Side-chain requirements of a minibinder against a Thorarchaeota carbonic anhydrase

An isoleucine that offered both its backbone and a nonpolar surface to a partner distinguished the site studied here, near the amino terminus of the carbonic anhydrase sequence from Candidatus Thorarchaeota. All structures and binding effects described below were computed rather than measured.

Target sequence: MAYVSPQATIMGEVDILAGASIWPGAVIRGDQASVRIGENTCVQDSVVIHAHNENNPAIIGNDVIISTATAIHGVYVGDSVYIGEGCVVFDGATLGEGVSLAPGSIVPPNIVIPPRTQNSGAPAAQIREISREEIEKHTIRVETITQTFMKLKRWQHST

Starting minibinder, 86 residues: SLARERRSDRYTVHVELEPSDDPDAFSVRVSIYPPGLSPRSGPGVLPLHSYRLRIFGVPDEELDELFEALLSSAEREAEIVLAERQ

This is the structural model for those sequences.
């Protein structure tokens, strides 16, 4: 079930796939180039996704977590990626599947981050590889985060 | 409903379910009009902004909530559009 918060702003050509959730204060702008949000992906509070370069649509894979206050430009994000709080991912970057970005990381334009690596810093650099067990736990984390958010939403409406 | 709108003294925002080429998607047209105008005002009335969203996997019982969220989003976009024109 796809969910869009009433406090989110969505403009332009945007595709939101099944199970994706767009949280309060998030801004998704597909007004210059399209944006696609994959299945079960969480776009958390105050995240900004803006594909403002005609040549670089934003293509976000399945089971991605984009944590609070991160800014995403026209980029490709593979499946099962974790993006920590307050990251910036610039135009033309590619995050391979299963990539993890530590909070506060900056990915420069046109940089390719290899799959299943944990990365940190400004500019982002690989810290280590990510195991299959960690990827399996990530999928459970996506479901847990979404269910917790939906319960909190329901609680706020009931009080 | 197939369409909903909100009006103010500064804009009208309109959200309408459109036919979709993909049977698994809801295709939703979001449009922003000057105050007092809407698609019901006549065939020559053009929006200030119009775009299409595709949203998958929304059950019928959640459609009302989705439309209300998209109307609220459209109101925020309308304020941006009006500020840029001033």
């Amino acid at each position: 079930m796809a969910y869009v918060s009433p406090q989110a702003t969505i403009m332009g050509e945007v595709d939101i796939l099944a199970g994706a959730s767009i949280w309060p204060g998030a801004v998704i702008r597909g007004d210059q180039a399209s944006v696609r949000i994959g299945e079960n992906t969480c776009v958390q509070d105050s995240v900004v996704i803006h594909a403002h370069n005609e040549n670089n649509p934003a293509i976000i894979g399945n089971d991605v977590i984009i944590s609070t206050a991160t800014a995403i430009h026209g980029v490709y994000v593979g499946d099962s990626v974790y993006i920590g709080e307050g990251c910036v991912v610039f135009d033309g970057a590619t995050l391979g599947e299963g990539v993890s970005l530590a909070p506060g990381s900056i990915v420069p334009p046109n940089i390719v981050i290899p799959p299943r690596t944990q990365n940190s810093g400004a500019p982002a650099a690989q810290i280590r590889e990510i195991s299959r067990e960690e990827i399996e736990k990530h999928t459970i984390r996506v479901e847990t985060i979404t269910q917790t958010f939906m319960k909190l939403k329901r609680w706020q409406h009931s009080t | 409903s197939l369409a909903r709108e909100r009006r103010s003294d500064r804009y009208t925002v309109h959200v309408e379910l459109e036919p979709s080429d993909d049977p698994d998607a809801f295709s939703v047209r979001v449009s922003i009009y000057p105050p007092g105008l809407s698609p019901r005002s006549g065939p020559g009335v053009l929006p200030l902004h119009s775009y299409r969203l595709r949203i998958f996997g929304v059950p019928d019982e959640e459609l009302d909530e989705l439309f209300e969220a998209l109307l609220s989003s459209a109101e925020r976009e309308a304020e941006i559009v009006l500020a840029e024109r001033q």

In the starting model, the binder's fourth strand paired with the target backbone at Val14 and Ile16, while its first helix lay along target residues Val4 to Met11. Both reached that isoleucine, Ile10. Each trial introduced a mutation into the best binder so far, termed the incumbent, and was judged against it.

Modeling suggested that, upon Ser72Pro, the binder retained its affinity for the target. Serine and proline alike only grazed target Pro6 from this helix position. Binder Ala69 shifted from target Val4 to Pro6, and binder Tyr51 exchanged contacts with target Ile10 and Met11 for Asp31. The starting design remained the incumbent.

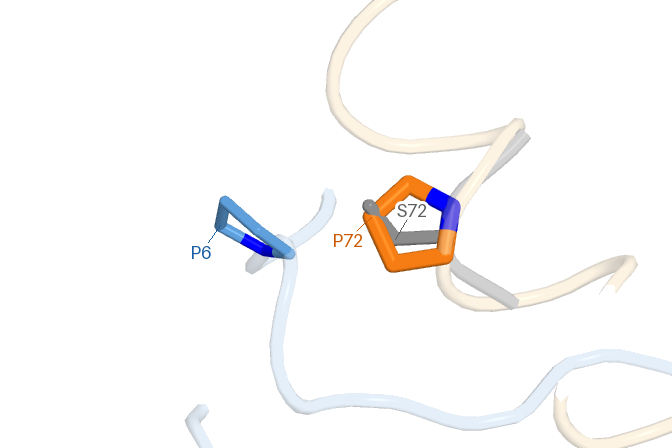
Ser72Pro is shown beside target Pro6, with the old side chain in gray, the new one in orange and the target in blue. Each close-up shows one of several predicted models, with close polar atoms joined by dashes; the text follows the consensus of the predictions, so the two can differ.

Against the target, the Ser73Thr form was predicted to perform far worse than the incumbent. Ser73, on the binder helix, had hydrogen-bonded to the backbone of target Ile10, whereas the variant could not be placed reliably. Threonine keeps the hydroxyl, so its added methyl group may have crowded this close approach.

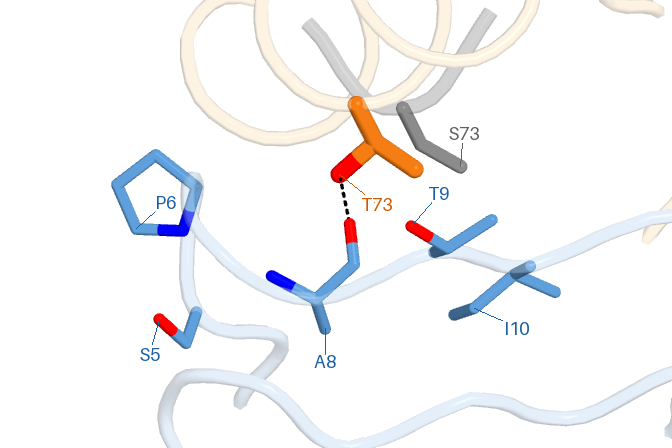
Ser73Thr is shown with target Ser5, Pro6, Ala8, Thr9 and Ile10.

When Phe56Leu was assessed, the modeled binder fell far short of the incumbent. Phe56, on the binder strand, had paired its backbone with target Ile16 and rested against Leu17 and Ala18. Leucine yielded no dependable complex, suggesting that hydrophobicity alone was insufficient here.

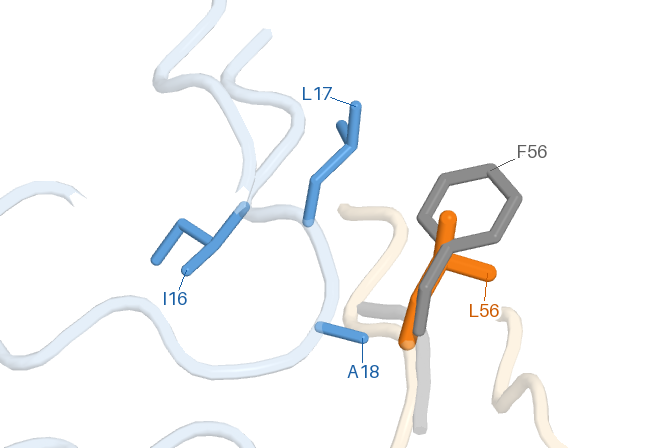
Phe56Leu is shown with target Ile16, Leu17 and Ala18.

Had Ser73Met been adopted, the target would have been held far more weakly, by prediction. No credible binding arrangement emerged. Methionine lacks the hydroxyl suited to the backbone of target Ile10 and, like threonine, is larger than serine, consistent with a position that had little spare room.

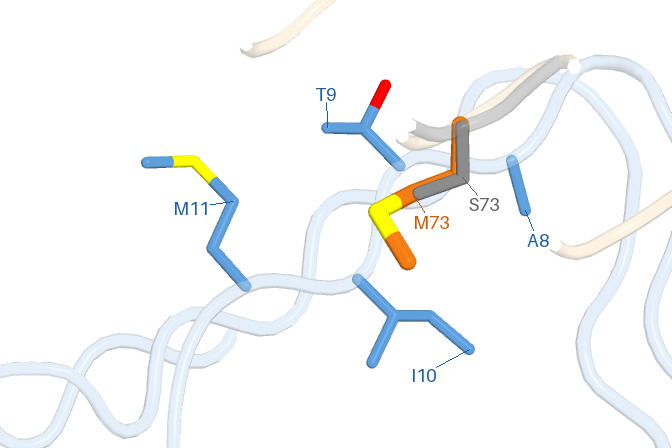
Ser73Met is laid onto the earlier design's pose, with target Ala8 to Met11.

Modeling indicated that, upon Phe56Arg, the binder lost much of its affinity. The variant had no well-defined placement on the target. A flexible, charged side chain was probably a poor substitute for a ring against the nonpolar target residues Leu17 and Ala18.

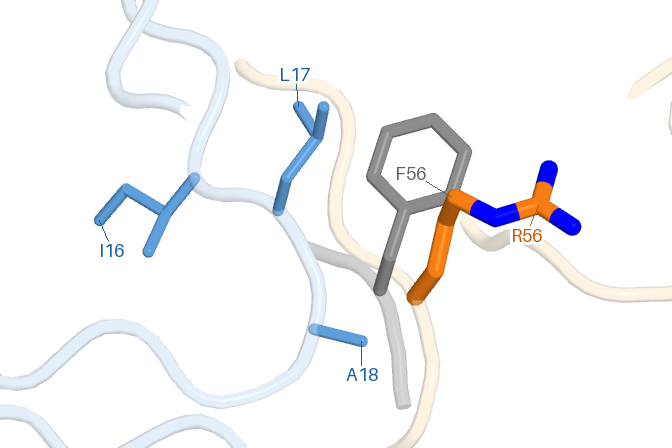
Phe56Arg is laid onto the earlier design's pose, with target Ile16, Leu17 and Ala18.

The Arg76Leu form performed far worse than the incumbent in the calculations. From the binder helix, Arg76 had hydrogen-bonded to target Thr9 and the backbone of Pro6 and Ala8, while lying against Gln7. The leucine side chain can donate no hydrogen bonds, which may explain why no convincing complex was obtained.

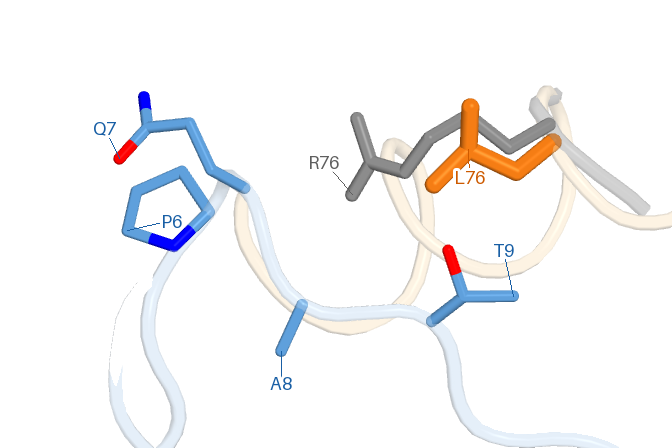
Arg76Leu is laid onto the earlier design's pose, with target Pro6 to Thr9.

On assessment of Ile55Tyr, the binder was predicted to underperform the incumbent by a wide margin. Ile55, on the binder strand, had nestled against target Ile16, and with tyrosine the binder's placement became uncertain. The longer, polar-tipped side chain presumably did not fit where a compact aliphatic one had.

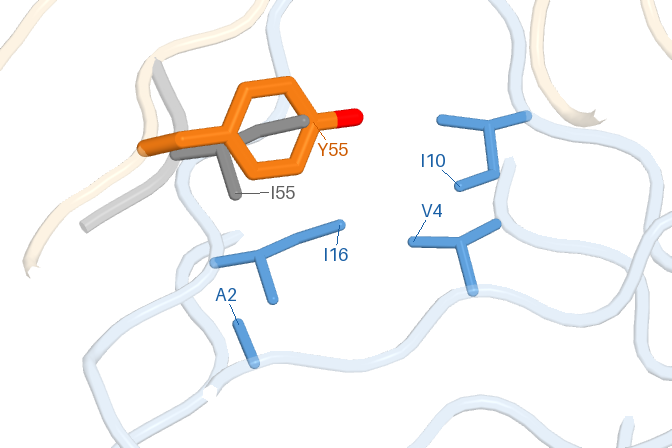
Ile55Tyr is laid onto the earlier design's pose, with target Ala2, Val4, Ile10 and Ile16.

With Ser72Ala in place, the target was expected to be held about as tightly. Alanine brushed target Pro6 just as serine had, and the other contacts were unchanged. Together with the proline result, this suggested a peripheral position. The starting design was kept.

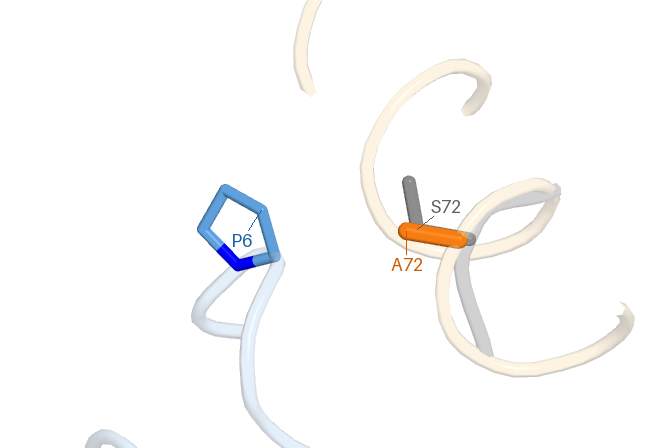
Ser72Ala is shown beside target Pro6.

Modeling suggested that Phe56Tyr left affinity about the same. Tyrosine preserved the backbone pairing with target Ile16 and the contacts with Leu17 and Ala18, although binder Arg54 lost its salt bridge to target Asp15. Set beside leucine and arginine, this pointed to a need for an aromatic ring. The incumbent stood.

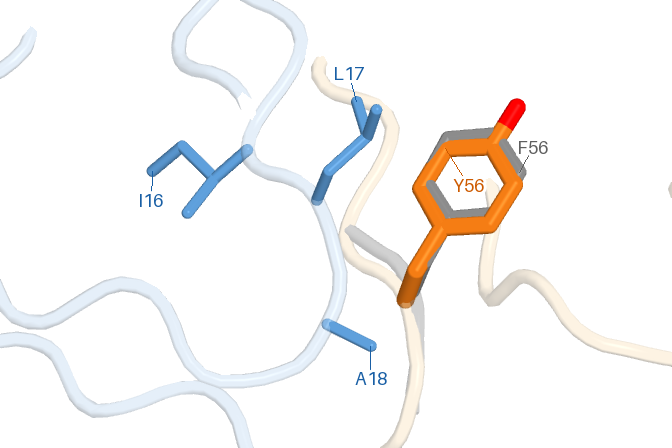
Phe56Tyr is shown with target Ile16, Leu17 and Ala18.

Against the target, the Leu53Ile form was predicted to perform far better than the incumbent. At this strand position leucine had touched target Ile10 and Val14, while isoleucine touched only Ile10. Nearby, binder His49 met target Met11 and binder Arg52 formed salt bridges with target Glu13 and Asp15, though binder Tyr51 lost its hydrogen bond to the Ile10 backbone. Beta-branched residues favor extended conformations, so isoleucine may have steadied the pairing strand. Leu53Ile was carried forward.

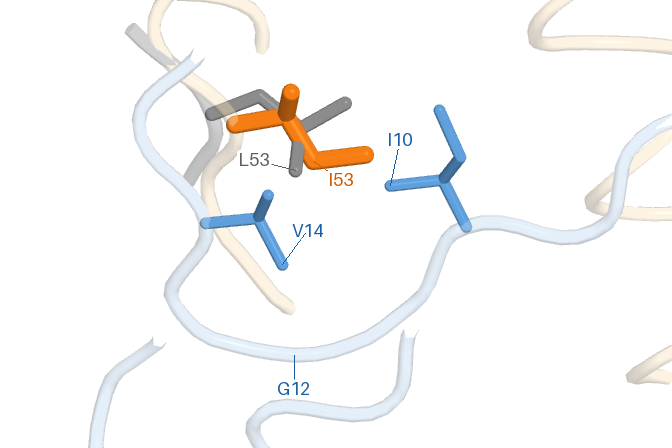
Leu53Ile is shown with target Ile10, Gly12 and Val14.

When Leu66Pro was assessed, the modeled binder underperformed the new incumbent. The helix leucine had lightly touched target Val4, and proline made no persistent contact. Binder Gly57 lost its backbone bond to target Ala2, binder Arg52 and Glu77 lost salt bridges to target Asp15 and Arg29, respectively, and binder Arg54 approached the like-charged target Arg36. Such scattered changes suggested that proline had distorted the helix.

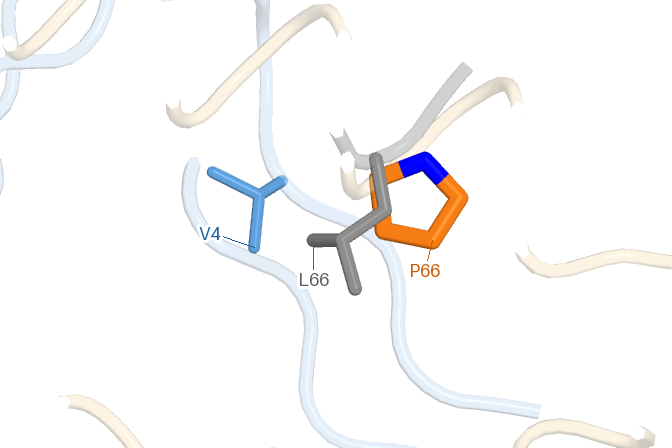
Leu66Pro is shown beside target Val4.

Had Arg76Gln been adopted, the predicted hold on the target would have been far weaker. Glutamine still hydrogen-bonded to target Thr9 but no longer engaged Pro6, Gln7 or Ala8. Binder His49 also left target Met11, and binder Glu77 lost its bridge to target Arg29. A shorter, neutral amide evidently could not replace arginine's reach and hydrogen bonding.

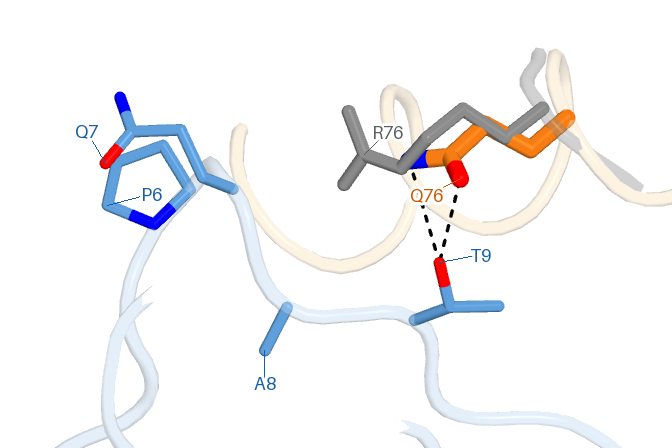
Arg76Gln is shown with target Pro6, Gln7, Ala8 and Thr9.

Modeling indicated a large loss of affinity upon Arg76Val. The binder took up a different pose, in which valine lay against target Thr144 instead of the Pro6 to Thr9 segment. As with leucine and glutamine, the likely cause was removal of the arginine's bonds to the target backbone.

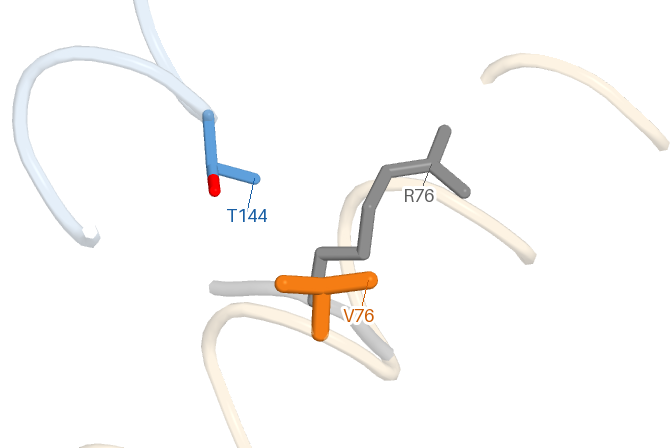
Arg76Val is shown beside target Thr144, with the old binder laid onto the new pose.

The Glu65Trp form was computed to perform on a par with the incumbent. This helix position gave up a salt bridge to target Lys153, while the indole lay against target Pro6 and His157 and hydrogen-bonded to the latter. The exchange appeared roughly even, and the mutation was not retained.

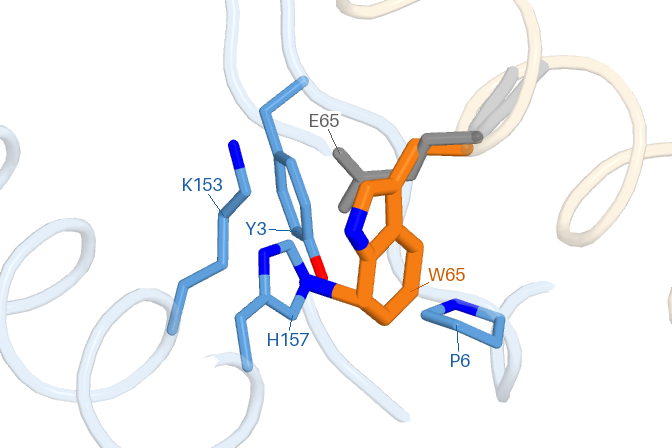
Glu65Trp is shown with target Tyr3, Pro6, Lys153 and His157.

Phe56Arg was reassessed in the Ile53 background, and the binder was predicted to fall far below the incumbent. Once more, no trustworthy complex emerged without the ring against target Leu17 and Ala18. The gain from Ile53 apparently could not compensate for its removal.

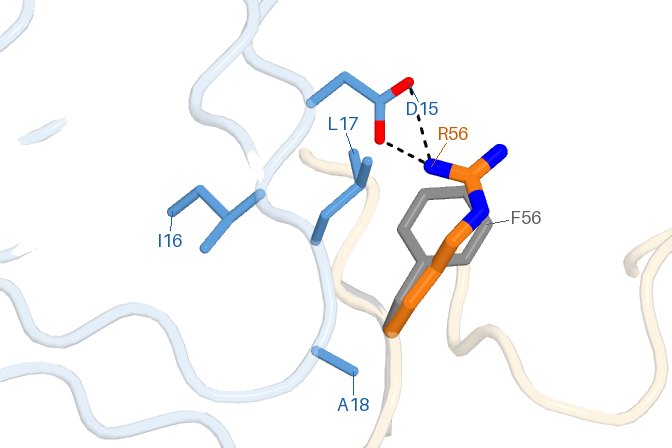
Phe56Arg is shown with target Asp15, Ile16, Leu17 and Ala18.

With Glu77Val in place, the target was expected to be held more tightly. The helix glutamate had contacted target Met11 and formed a salt bridge with Arg29. Valine kept the methionine contact, binder Glu84 took over the bridge, and binder Tyr51 regained its bond to the backbone of target Ile10. A small nonpolar residue plausibly suited methionine better than a carboxylate did. Glu77Val joined Leu53Ile in the incumbent.

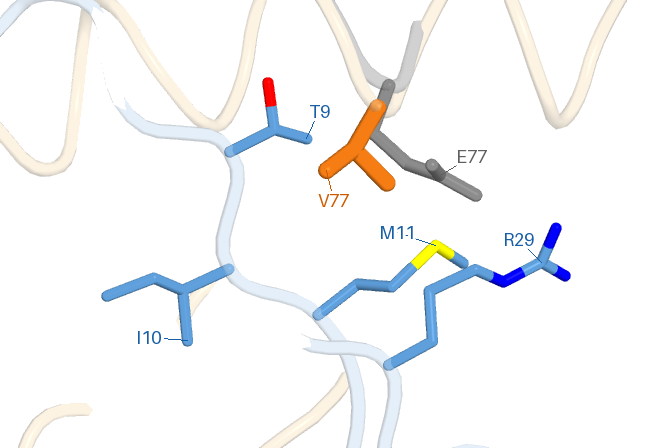
Glu77Val is shown with target Thr9, Ile10, Met11 and Arg29.

Modeling suggested that, upon Val77Phe, the binder lost a great deal of affinity. Phenylalanine still touched target Met11, but the bridge from binder Glu84 to target Arg29 disappeared. The bulky ring may have pushed this part of the helix outward, and valine was kept.

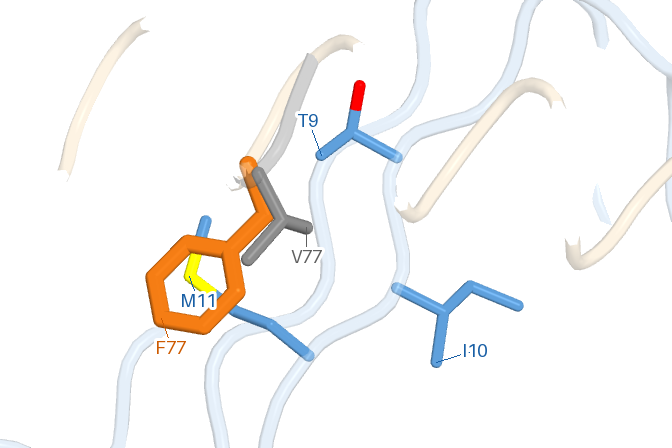
Val77Phe is shown with target Thr9, Ile10 and Met11.

Against the target, the Tyr51Gly form was predicted to perform better than the incumbent. The strand tyrosine had bonded to the backbone of target Ile10 and leaned on Met11 and Gly12, whereas glycine merely skimmed Gly12 and Glu13. However, binder Arg52 gained backbone pairing with target Gly12, and binder Arg76 and Ile80 settled against target Thr9 and Met11, respectively, although binder Ala69 left target Val4. Removing the ring may have allowed a closer fit. The mutation was retained.

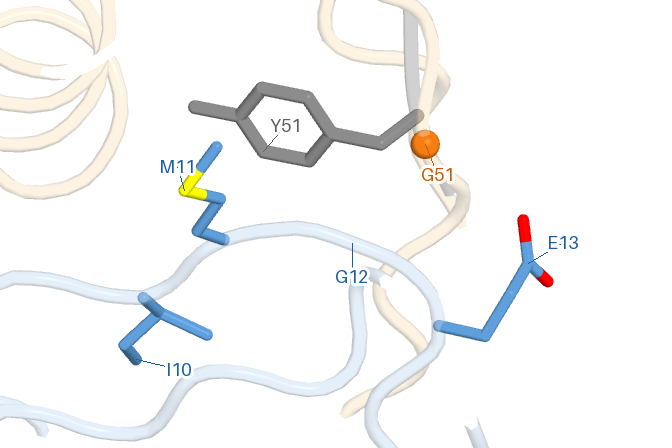
Tyr51Gly is shown with target Ile10, Met11, Gly12 and Glu13.

The best design overall was Tyr51Gly/Leu53Ile/Glu77Val, which ranked far above the start and had a confidently predicted interface.

Final sequence: SLARERRSDRYTVHVELEPSDDPDAFSVRVSIYPPGLSPRSGPGVLPLHSGRIRIFGVPDEELDELFEALLSSAERVAEIVLAERQ

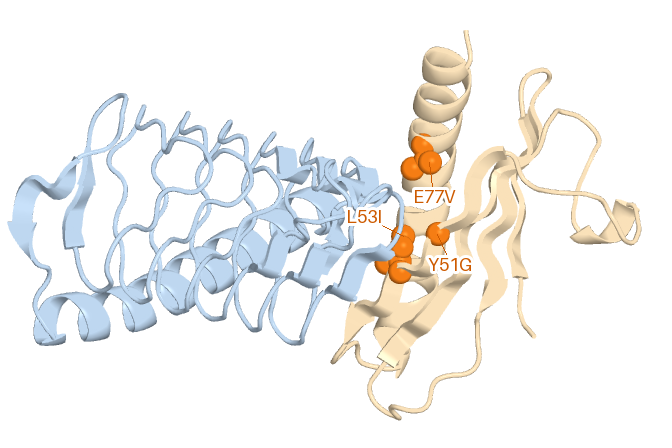
The final complex is shown with the target in pale blue, the binder in pale orange and the Tyr51Gly/Leu53Ile/Glu77Val changes as orange spheres.

Taken together, the predictions favored a binder strand, residues 52 to 56, that paired with the target backbone at Gly12, Val14 and Ile16. Along it, they preferred isoleucines at 53 and 55 against target Ile10 and Ile16, phenylalanine or tyrosine at 56 against target Leu17 and Ala18, and glycine over tyrosine at the preceding position 51. On the binder helix, they favored serine at 73 and arginine at 76 to hydrogen-bond with the target backbone, and a compact nonpolar residue at 77 beside target Met11. Salt bridges from binder Arg54 and Glu84 to target Asp15 and Arg29, respectively, accompanied this arrangement, although neither position was mutated.

Binder positions 65 and 72 tolerated the substitutions tried. The predictions disfavored enlarging Ser73, replacing Arg76 with a shorter neutral residue, removing the ring at 56, placing a bulky aromatic at 55 or 77, and introducing proline at 66.